User: The target is an ASCH domain-containing protein from Bacillales.

Target sequence: MKCLTIRQPWATLIALGEKQLETRSWQTAYRGELAIHAGMGIDTTACRQEPFKSALARHGFTVDNLPRGAIIATSRLAGCYEVTQAAADEGWPGGNELVFGDYAPGRYAWKLEDVTALARPIPAKGRLSFWEYPVLEGEQ

Starting minibinder: QEFFSYEELRRLFQQFPNFEEFLEYIFKEISKEFGLSIEEIQERFDEAYEEYGDDDDLELFLRFVEEFMKNR

The predicted pose of the binder on its target:
Amino acid sequence: MKCLTIRQPWATLIALGEKQLETRSWQTAYRGELAIHAGMGIDTTACRQEPFKSALARHGFTVDNLPRGAIIATSRLAGCYEVTQAAADEGWPGGNELVFGDYAPGRYAWKLEDVTALARPIPAKGRLSFWEYPVLEGEQ
Amino acid sequence: QEFFSYEELRRLFQQFPNFEEFLEYIFKEISKEFGLSIEEIQERFDEAYEEYGDDDDLELFLRFVEEFMKNR
């Protein structure tokens, strides 16, 4: 199972459908299934600020109950878009997505679709880049 | 003798189609240079990532590699 580790609260915002674009300094040609892993790190300042605080609160989350060190959702990586200078000048993508990521020109926004939160998070250590979580047959 | 500076690593990365292949290449080079297994190298980088982890994991990786080469 291909995984990406994301810091909190951004990982939970993705799992909740509040955030649909993940921003990175690197691009990828990979498309397909992508598990969302919540790392051990939490940005507590972000958790206390709008629009993060309200977005989390709509789903019963605060800084104190965010999952950490676990796979929390499955998704499909559907697109990878370079942030151009023109897009940045226009304030793309706008709204909460703009606040929930880093849209400096030359960075990349990854479109995540079909996001499904796991009923039970799967404990796992995070790693750099894409990484594989071993899945035994019949444990889907 | 420095194996790679941060700036050299950034330029080298541009020759790879993705971060996964770049990471694998670098791990193999470290393994050859230091006689460490891929598993040992992975564990050290995982520990560093847990300590400093951020969504800008490429930039962190480049810094970890530079430090690793200097402080062997």

Advisor: Every structure and binding outcome here is a prediction, not a measurement.

User: The first variant has leucine in place of the binder's Glu50, which grazes target Met40, and isoleucine in place of Asp57, which bonds to target Arg24, Trp26 and Ser129. What happens?

Advisor: It comes out far behind the start in the prediction, with no reliable pose. Isoleucine cannot make Asp57's salt bridge or hydrogen bonds, a plausible cause, though either mutation could contribute.

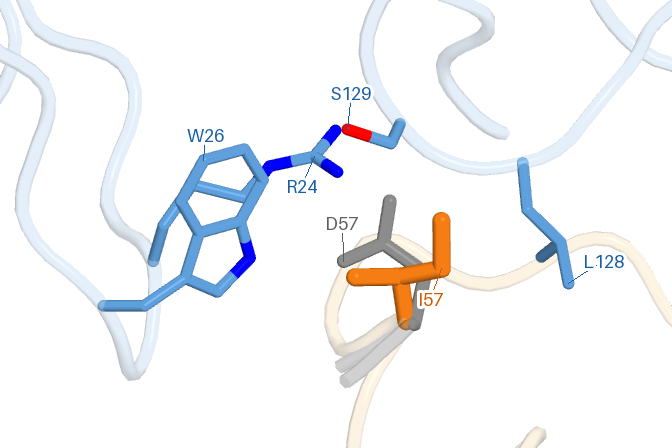
Isoleucine in place of Asp57 near target Arg24, Trp26 and Ser129, with the old side chain gray, the new orange and target residues blue. In every panel, a dashed line is a polar contact in that particular model; the text goes by what most predictions agree on, which may be fewer bonds.

User: What about threonine in place of Glu20, phenylalanine in place of Gly53 and phenylalanine in place of Leu58? The originals respectively pair with target Lys2, brush Arg7 and rest against Trp26.

Advisor: Predicted affinity falls sharply, and placement is uncertain. Two added rings may crowd the site, but the three effects cannot be separated.

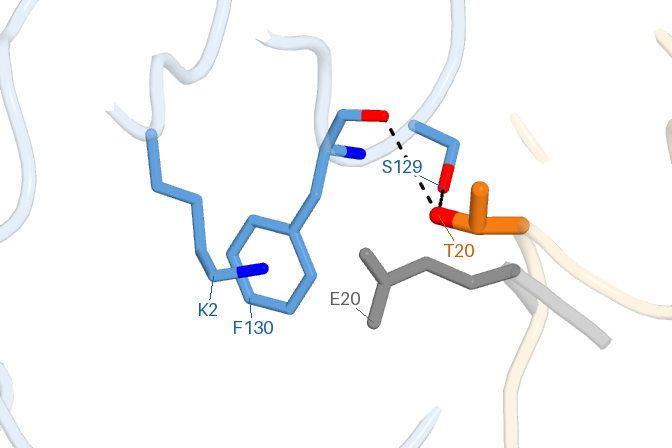
Threonine in place of Glu20, near target Lys2, Ser129 and Phe130.

User: And glutamine in place of Phe19, with phenylalanine in place of Tyr49? Phe19 contacts target Trp26 and Ser129; Tyr49 contacts target Thr5 and Gly126 through Leu128.

Advisor: A large predicted loss, again without a dependable pose. Polar glutamine may cover the target's tryptophan poorly, and the missing tyrosine hydroxyl could also matter.

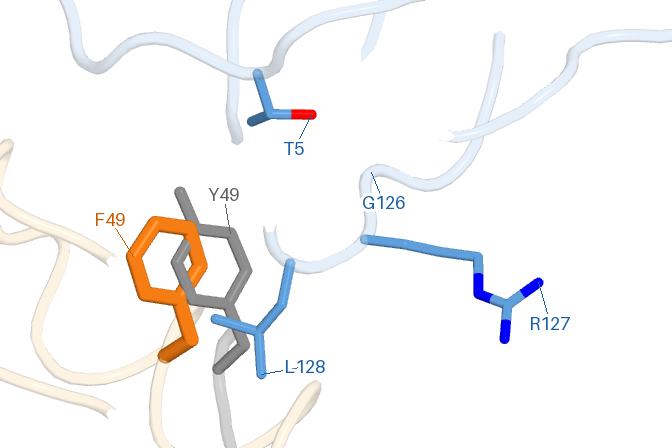
Phenylalanine in place of Tyr49, near target Thr5, Arg127 and Leu128.

User: Suppose we put glutamate in place of Asp54 and alanine in place of Leu60, where neither has steady target contact?

Advisor: This comes out ahead in the prediction and becomes the current lead. Glu54's backbone hydrogen-bonds to target Arg7, binder Leu58 reaches target Ser25, and binder Glu59 pairs with target Arg107, although the Lys2 bridge goes. The pair may reseat the loop and fourth helix.

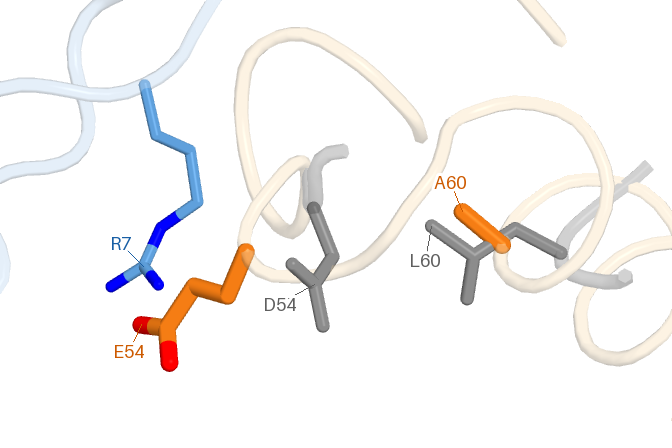
Glutamate in place of Asp54 and alanine in place of Leu60, with target Arg7.

User: Next is arginine in place of Glu2, off the interface, and tyrosine in place of Glu50, which now touches target Met40 and Lys125 and hydrogen-bonds to Gly126.

Advisor: The model makes it less likely to bind than the current lead. Tyr50 touches only target Met40, and the Glu59 salt bridge disappears, which may explain the decline.

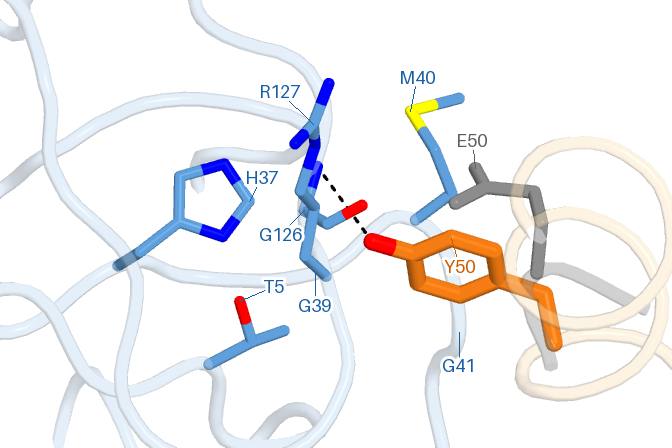
Tyrosine in place of Glu50 near target Met40 and Gly126, with the old binder overlaid on the new pose.

User: What if tyrosine in place of Glu50 comes with glutamate in place of Arg44, which has no steady target contact?

Advisor: Predicted affinity falls. Tyr50 keeps the glutamate's contacts and adds target Gly39, but the binder loses Glu54's bond to target Arg7 and Leu58's contact with Ser25, perhaps outweighing that.

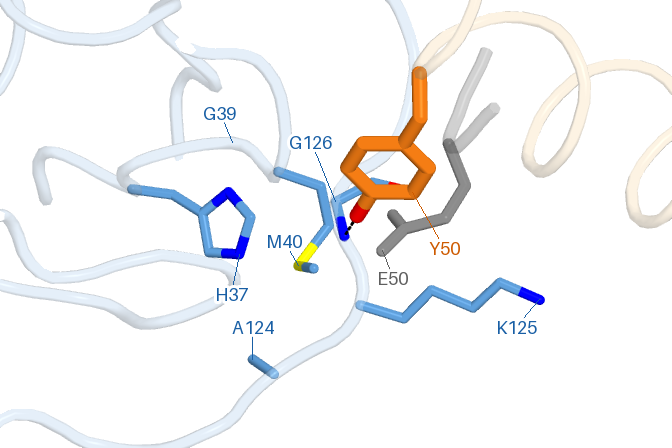
Tyrosine in place of Glu50, near target Gly39, Met40, Lys125 and Gly126.

User: And tyrosine in place of Glu50 with methionine in place of Leu23, which skims target Ser129?

Advisor: A predicted loss. Met23 reaches target Leu128, but Tyr50 meets only Met40, and contacts with target Phe130 and Arg7 lapse. One added nonpolar contact apparently cannot compensate.

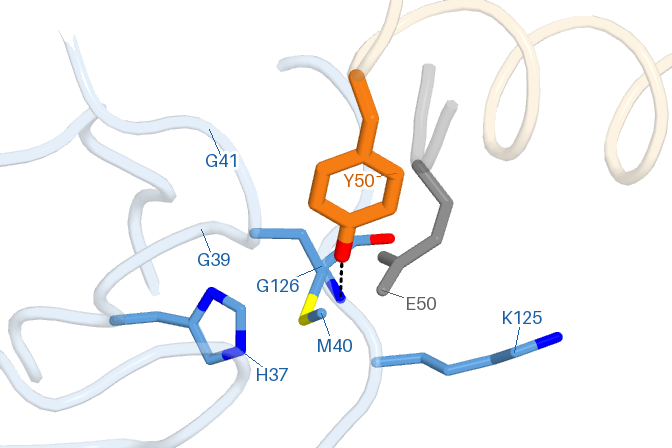
Tyrosine in place of Glu50, near target His37, Met40 and Lys125.

User: How about tyrosine in place of Glu50 with aspartate in place of Glu59, the partner of target Arg107?

Advisor: That is predicted to be severely damaging. Asp59 only grazes target Ser25, probably being too short for the salt bridge. Tyr50 touches just Met40, and packing against target Arg24 and Arg127 diminishes.

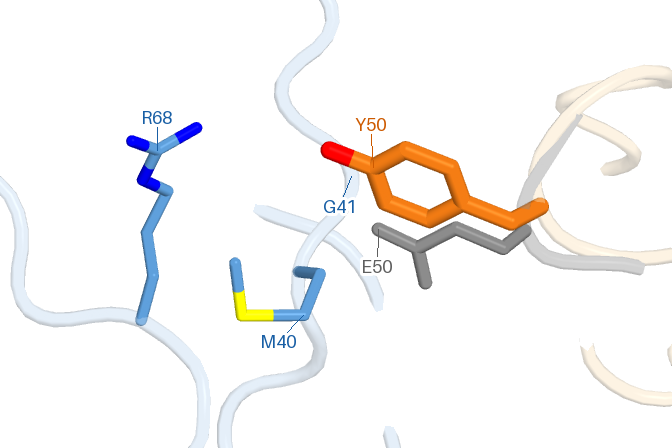
Tyrosine in place of Glu50 near target Met40 and Gly41, with the old binder overlaid on the new pose.

User: Consider glutamine in place of Glu20, glutamine in place of Asp46 and isoleucine in place of Asp57. Glu20 touches target Phe130, while the aspartates pair with target Arg127 and Arg24.

Advisor: Predicted affinity drops steeply, and no pose is trustworthy. Removing three negative charges probably suits this arginine-rich surface badly.

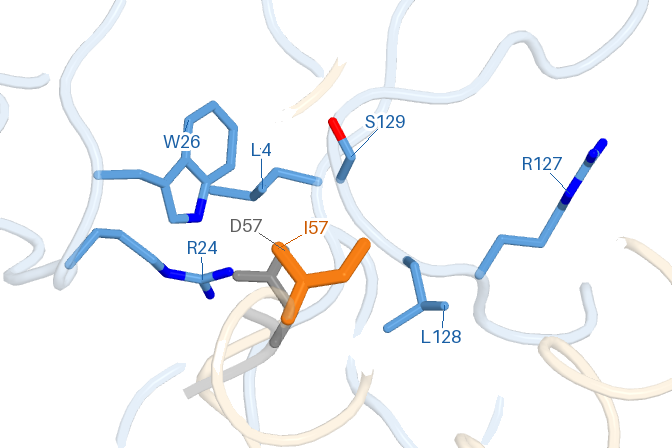
Isoleucine in place of Asp57 near target Arg24, Trp26 and Ser129, overlaid on the earlier design's pose.

User: What about methionine in place of Asp46 and tryptophan in place of Asp57, at those same arginine-facing positions?

Advisor: The variant lands far behind in the prediction, with no clear placement. Neither side chain can form a salt bridge, and tryptophan may be too bulky here.

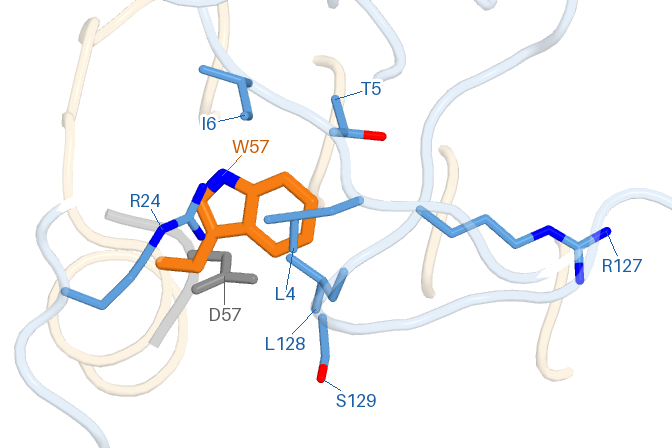
Tryptophan in place of Asp57, near target Arg24, Leu128 and Ser129.

User: Now phenylalanine in place of Tyr49, which lies against target Thr5, Arg127 and Leu128, plus aspartate in place of Glu59, which pairs with target Arg107?

Advisor: It is less likely to bind, by the model. Phe49 preserves the packing, so suspicion falls on the shorter Asp59, which again misses Arg107. Glu54's bond to target Arg7 also goes.

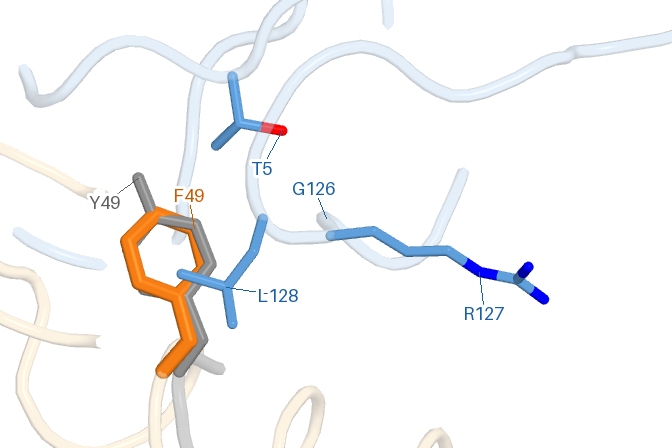
Phenylalanine in place of Tyr49, near target Thr5, Arg127 and Leu128.

User: Take glutamate in place of Arg44, tyrosine in place of Glu50 and aspartate in place of Tyr52. Only Glu50 steadily touches the target, at Met40, Lys125 and Gly126.

Advisor: A predicted gain, and all three carry forward into the current lead. Asp52 pairs with target Arg7. Tyr50 now also covers target His37, Gly39 and Gly69 and makes a backbone hydrogen bond with Met40, while binder Tyr49 bonds to target Thr5's backbone. The other two mutations fell behind without Asp52, so it appears decisive in this combination, perhaps by helping the ring settle.

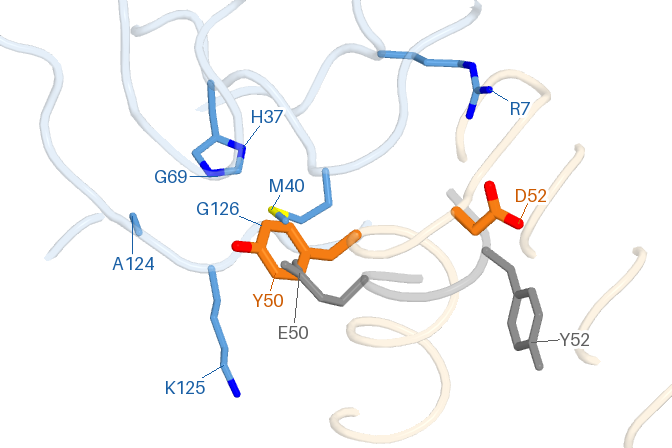
Tyrosine in place of Glu50 and aspartate in place of Tyr52, near target Arg7, His37 and Met40.

User: What of alanine in place of Ile38 and glutamine in place of Arg72, both without steady target contact?

Advisor: Predicted affinity falls a long way. Neither new residue engages the target, yet binder Asp46 and Tyr49 lose backbone-directed hydrogen bonds. Ile38 may brace the third helix, though the contacts cannot establish that.

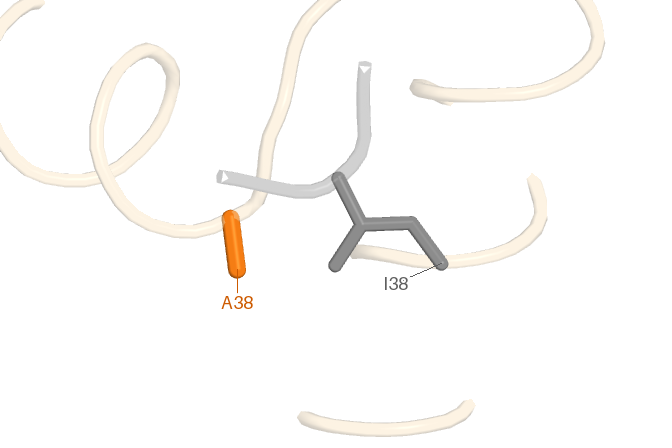
Alanine in place of Ile38, with no target residue close enough to draw.

User: And glutamine in place of Arg72 with tyrosine in place of Phe27, also lacking steady contact?

Advisor: The pair is predicted to be advantageous and joins the current lead. Tyr27 brushes target Leu128, binder Tyr49 gains packing against target Arg127, and binder Leu23 leaves Leu128. These small shifts don't clearly explain the gain.

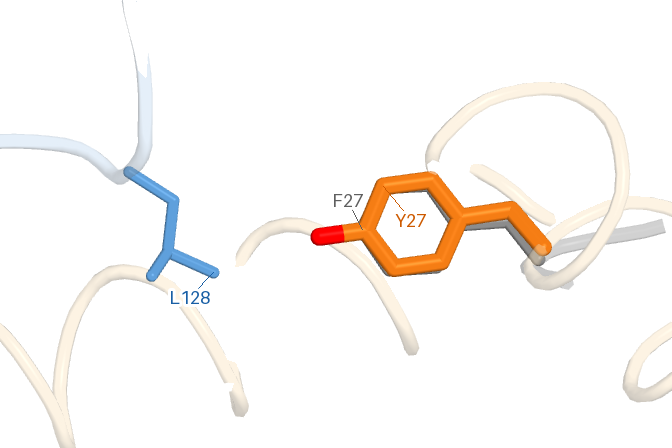
Tyrosine in place of Phe27, near target Leu128.

User: What about leucine in place of Phe45, which grazes target Leu128, and leucine in place of Tyr50, with its broad contact around target Met40?

Advisor: A large predicted loss. Leu45 still grazes Leu128, but Leu50 keeps only target Lys125 and Gly126, probably too small to cover the patch.

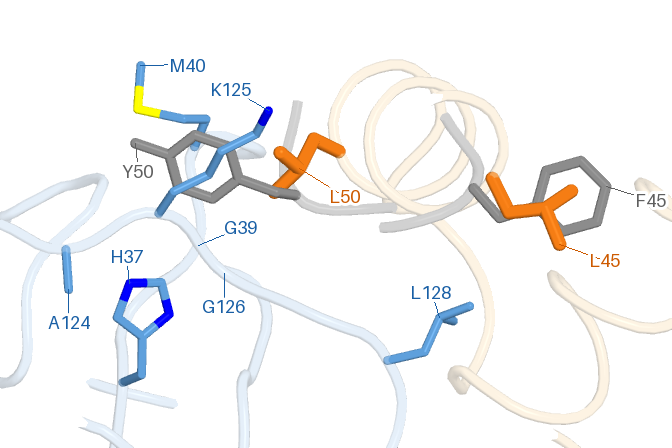
Leucine in place of both Tyr50 and Phe45, near target Met40, Lys125, Gly126 and Leu128.

User: And leucine in place of Phe45 with arginine in place of Asp57, the partner of target Arg24?

Advisor: By the model it is far less likely to bind, and its pose is unresolved. Arginine facing Arg24 would likely turn attraction into repulsion.

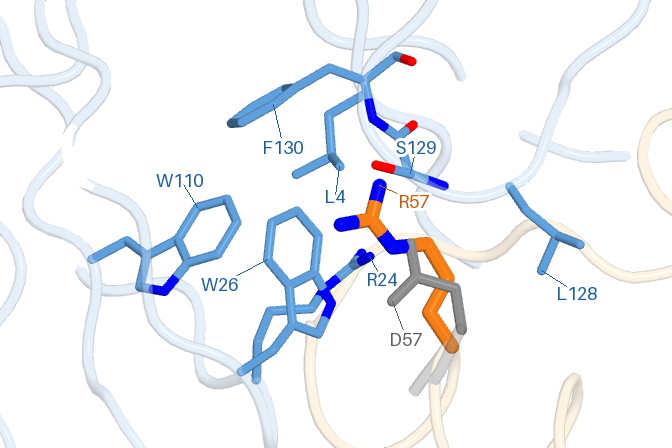
Arginine in place of Asp57 near target Arg24, Trp26 and Ser129, overlaid on the earlier design's pose.

User: Suppose leucine in place of Glu51, which skims target Met40 and Gly41, and glutamate in place of Asp56, which bonds to target Ser25 and Arg107?

Advisor: It comes out far behind in the prediction. Leu51 rests against Met40, but Glu56 loses the salt bridge and keeps only one Ser25 hydrogen bond, through its own backbone. The same charge on a longer side chain seems to fit poorly.

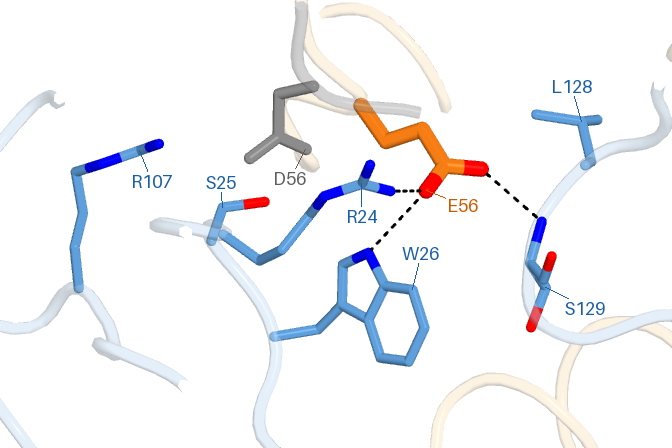
Glutamate in place of Asp56, near target Arg24, Ser25 and Arg107.

User: How about methionine in place of Tyr27, beside target Leu128, and tryptophan in place of Glu59, which contacts target Ser25 and Arg107?

Advisor: This is predicted to be highly damaging. Met27 still brushes Leu128, and Trp59 hydrogen-bonds to Ser25 but cannot pair with Arg107. That probably hurts, as may contacts lost by binder Asp46 and Tyr49.

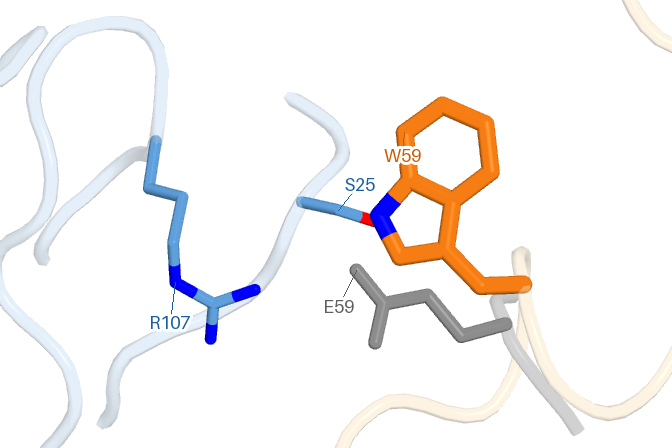
Tryptophan in place of Glu59, near target Ser25 and Arg107.

User: And asparagine in place of Tyr50, around target Met40, with tryptophan in place of Leu58, against target Ser25 and Trp26?

Advisor: Predicted affinity falls sharply. Trp58 keeps both contacts. Asn50 retains the backbone bond and adds one to target Gly126, but gives up packing on His37, Gly39, Met40 and Gly69, suggesting that the ring's breadth matters.

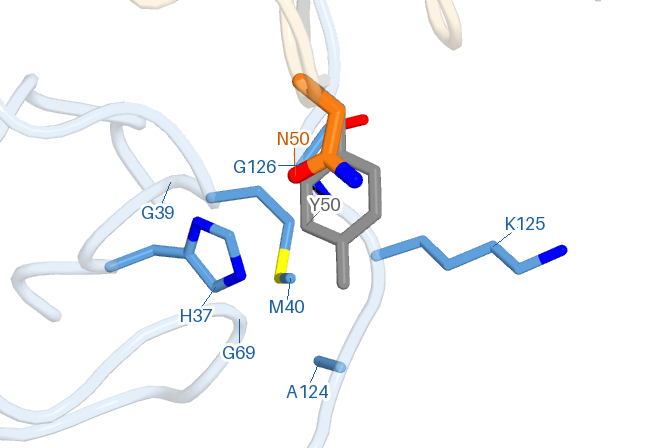
Asparagine in place of Tyr50, near target His37, Met40 and Gly126.

User: Which design is best overall, and what does this target want?

Advisor: The best carries Tyr27, Glu44, Tyr50, Asp52, Glu54, Ala60 and Gln72. It comes out far ahead of the start in the prediction, with a confidently modelled interface.

Final sequence: QEFFSYEELRRLFQQFPNFEEFLEYIYKEISKEFGLSIEEIQEEFDEAYYEDGEDDDLEAFLRFVEEFMKNQ

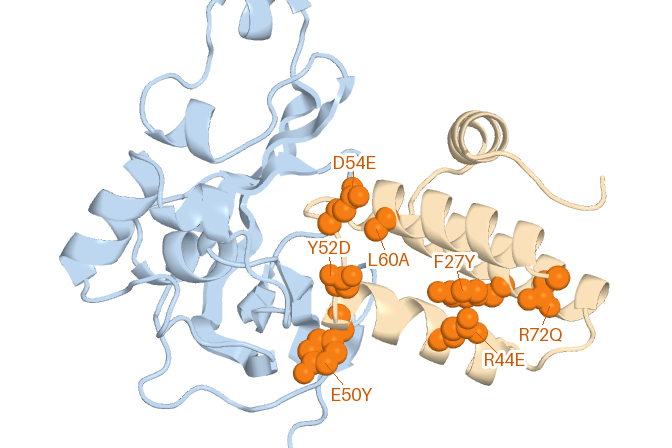
The final complex, with the target pale blue, the binder pale orange and side chains differing from the start as orange spheres.

The predictions favor acidic binder residues of the proper length facing the target's arginines: Asp46 at Arg127, Asp57 at Arg24, and Asp56 and Glu59 at Arg107. Around them, binder Phe13, Phe19 and Leu58 cover target Trp26, while Tyr49 and Phe61 cover target Leu128. Tyrosine at binder position 50 is favored over the target's Met40 patch, but came out ahead only alongside Glu44 and Asp52.

Although mutations were always combined, the predictions argue against removing or reversing those charges, lengthening Asp56, shortening Glu59 or shrinking Tyr50. They also counsel care with residues such as Ile38, which may support the interface without touching the target.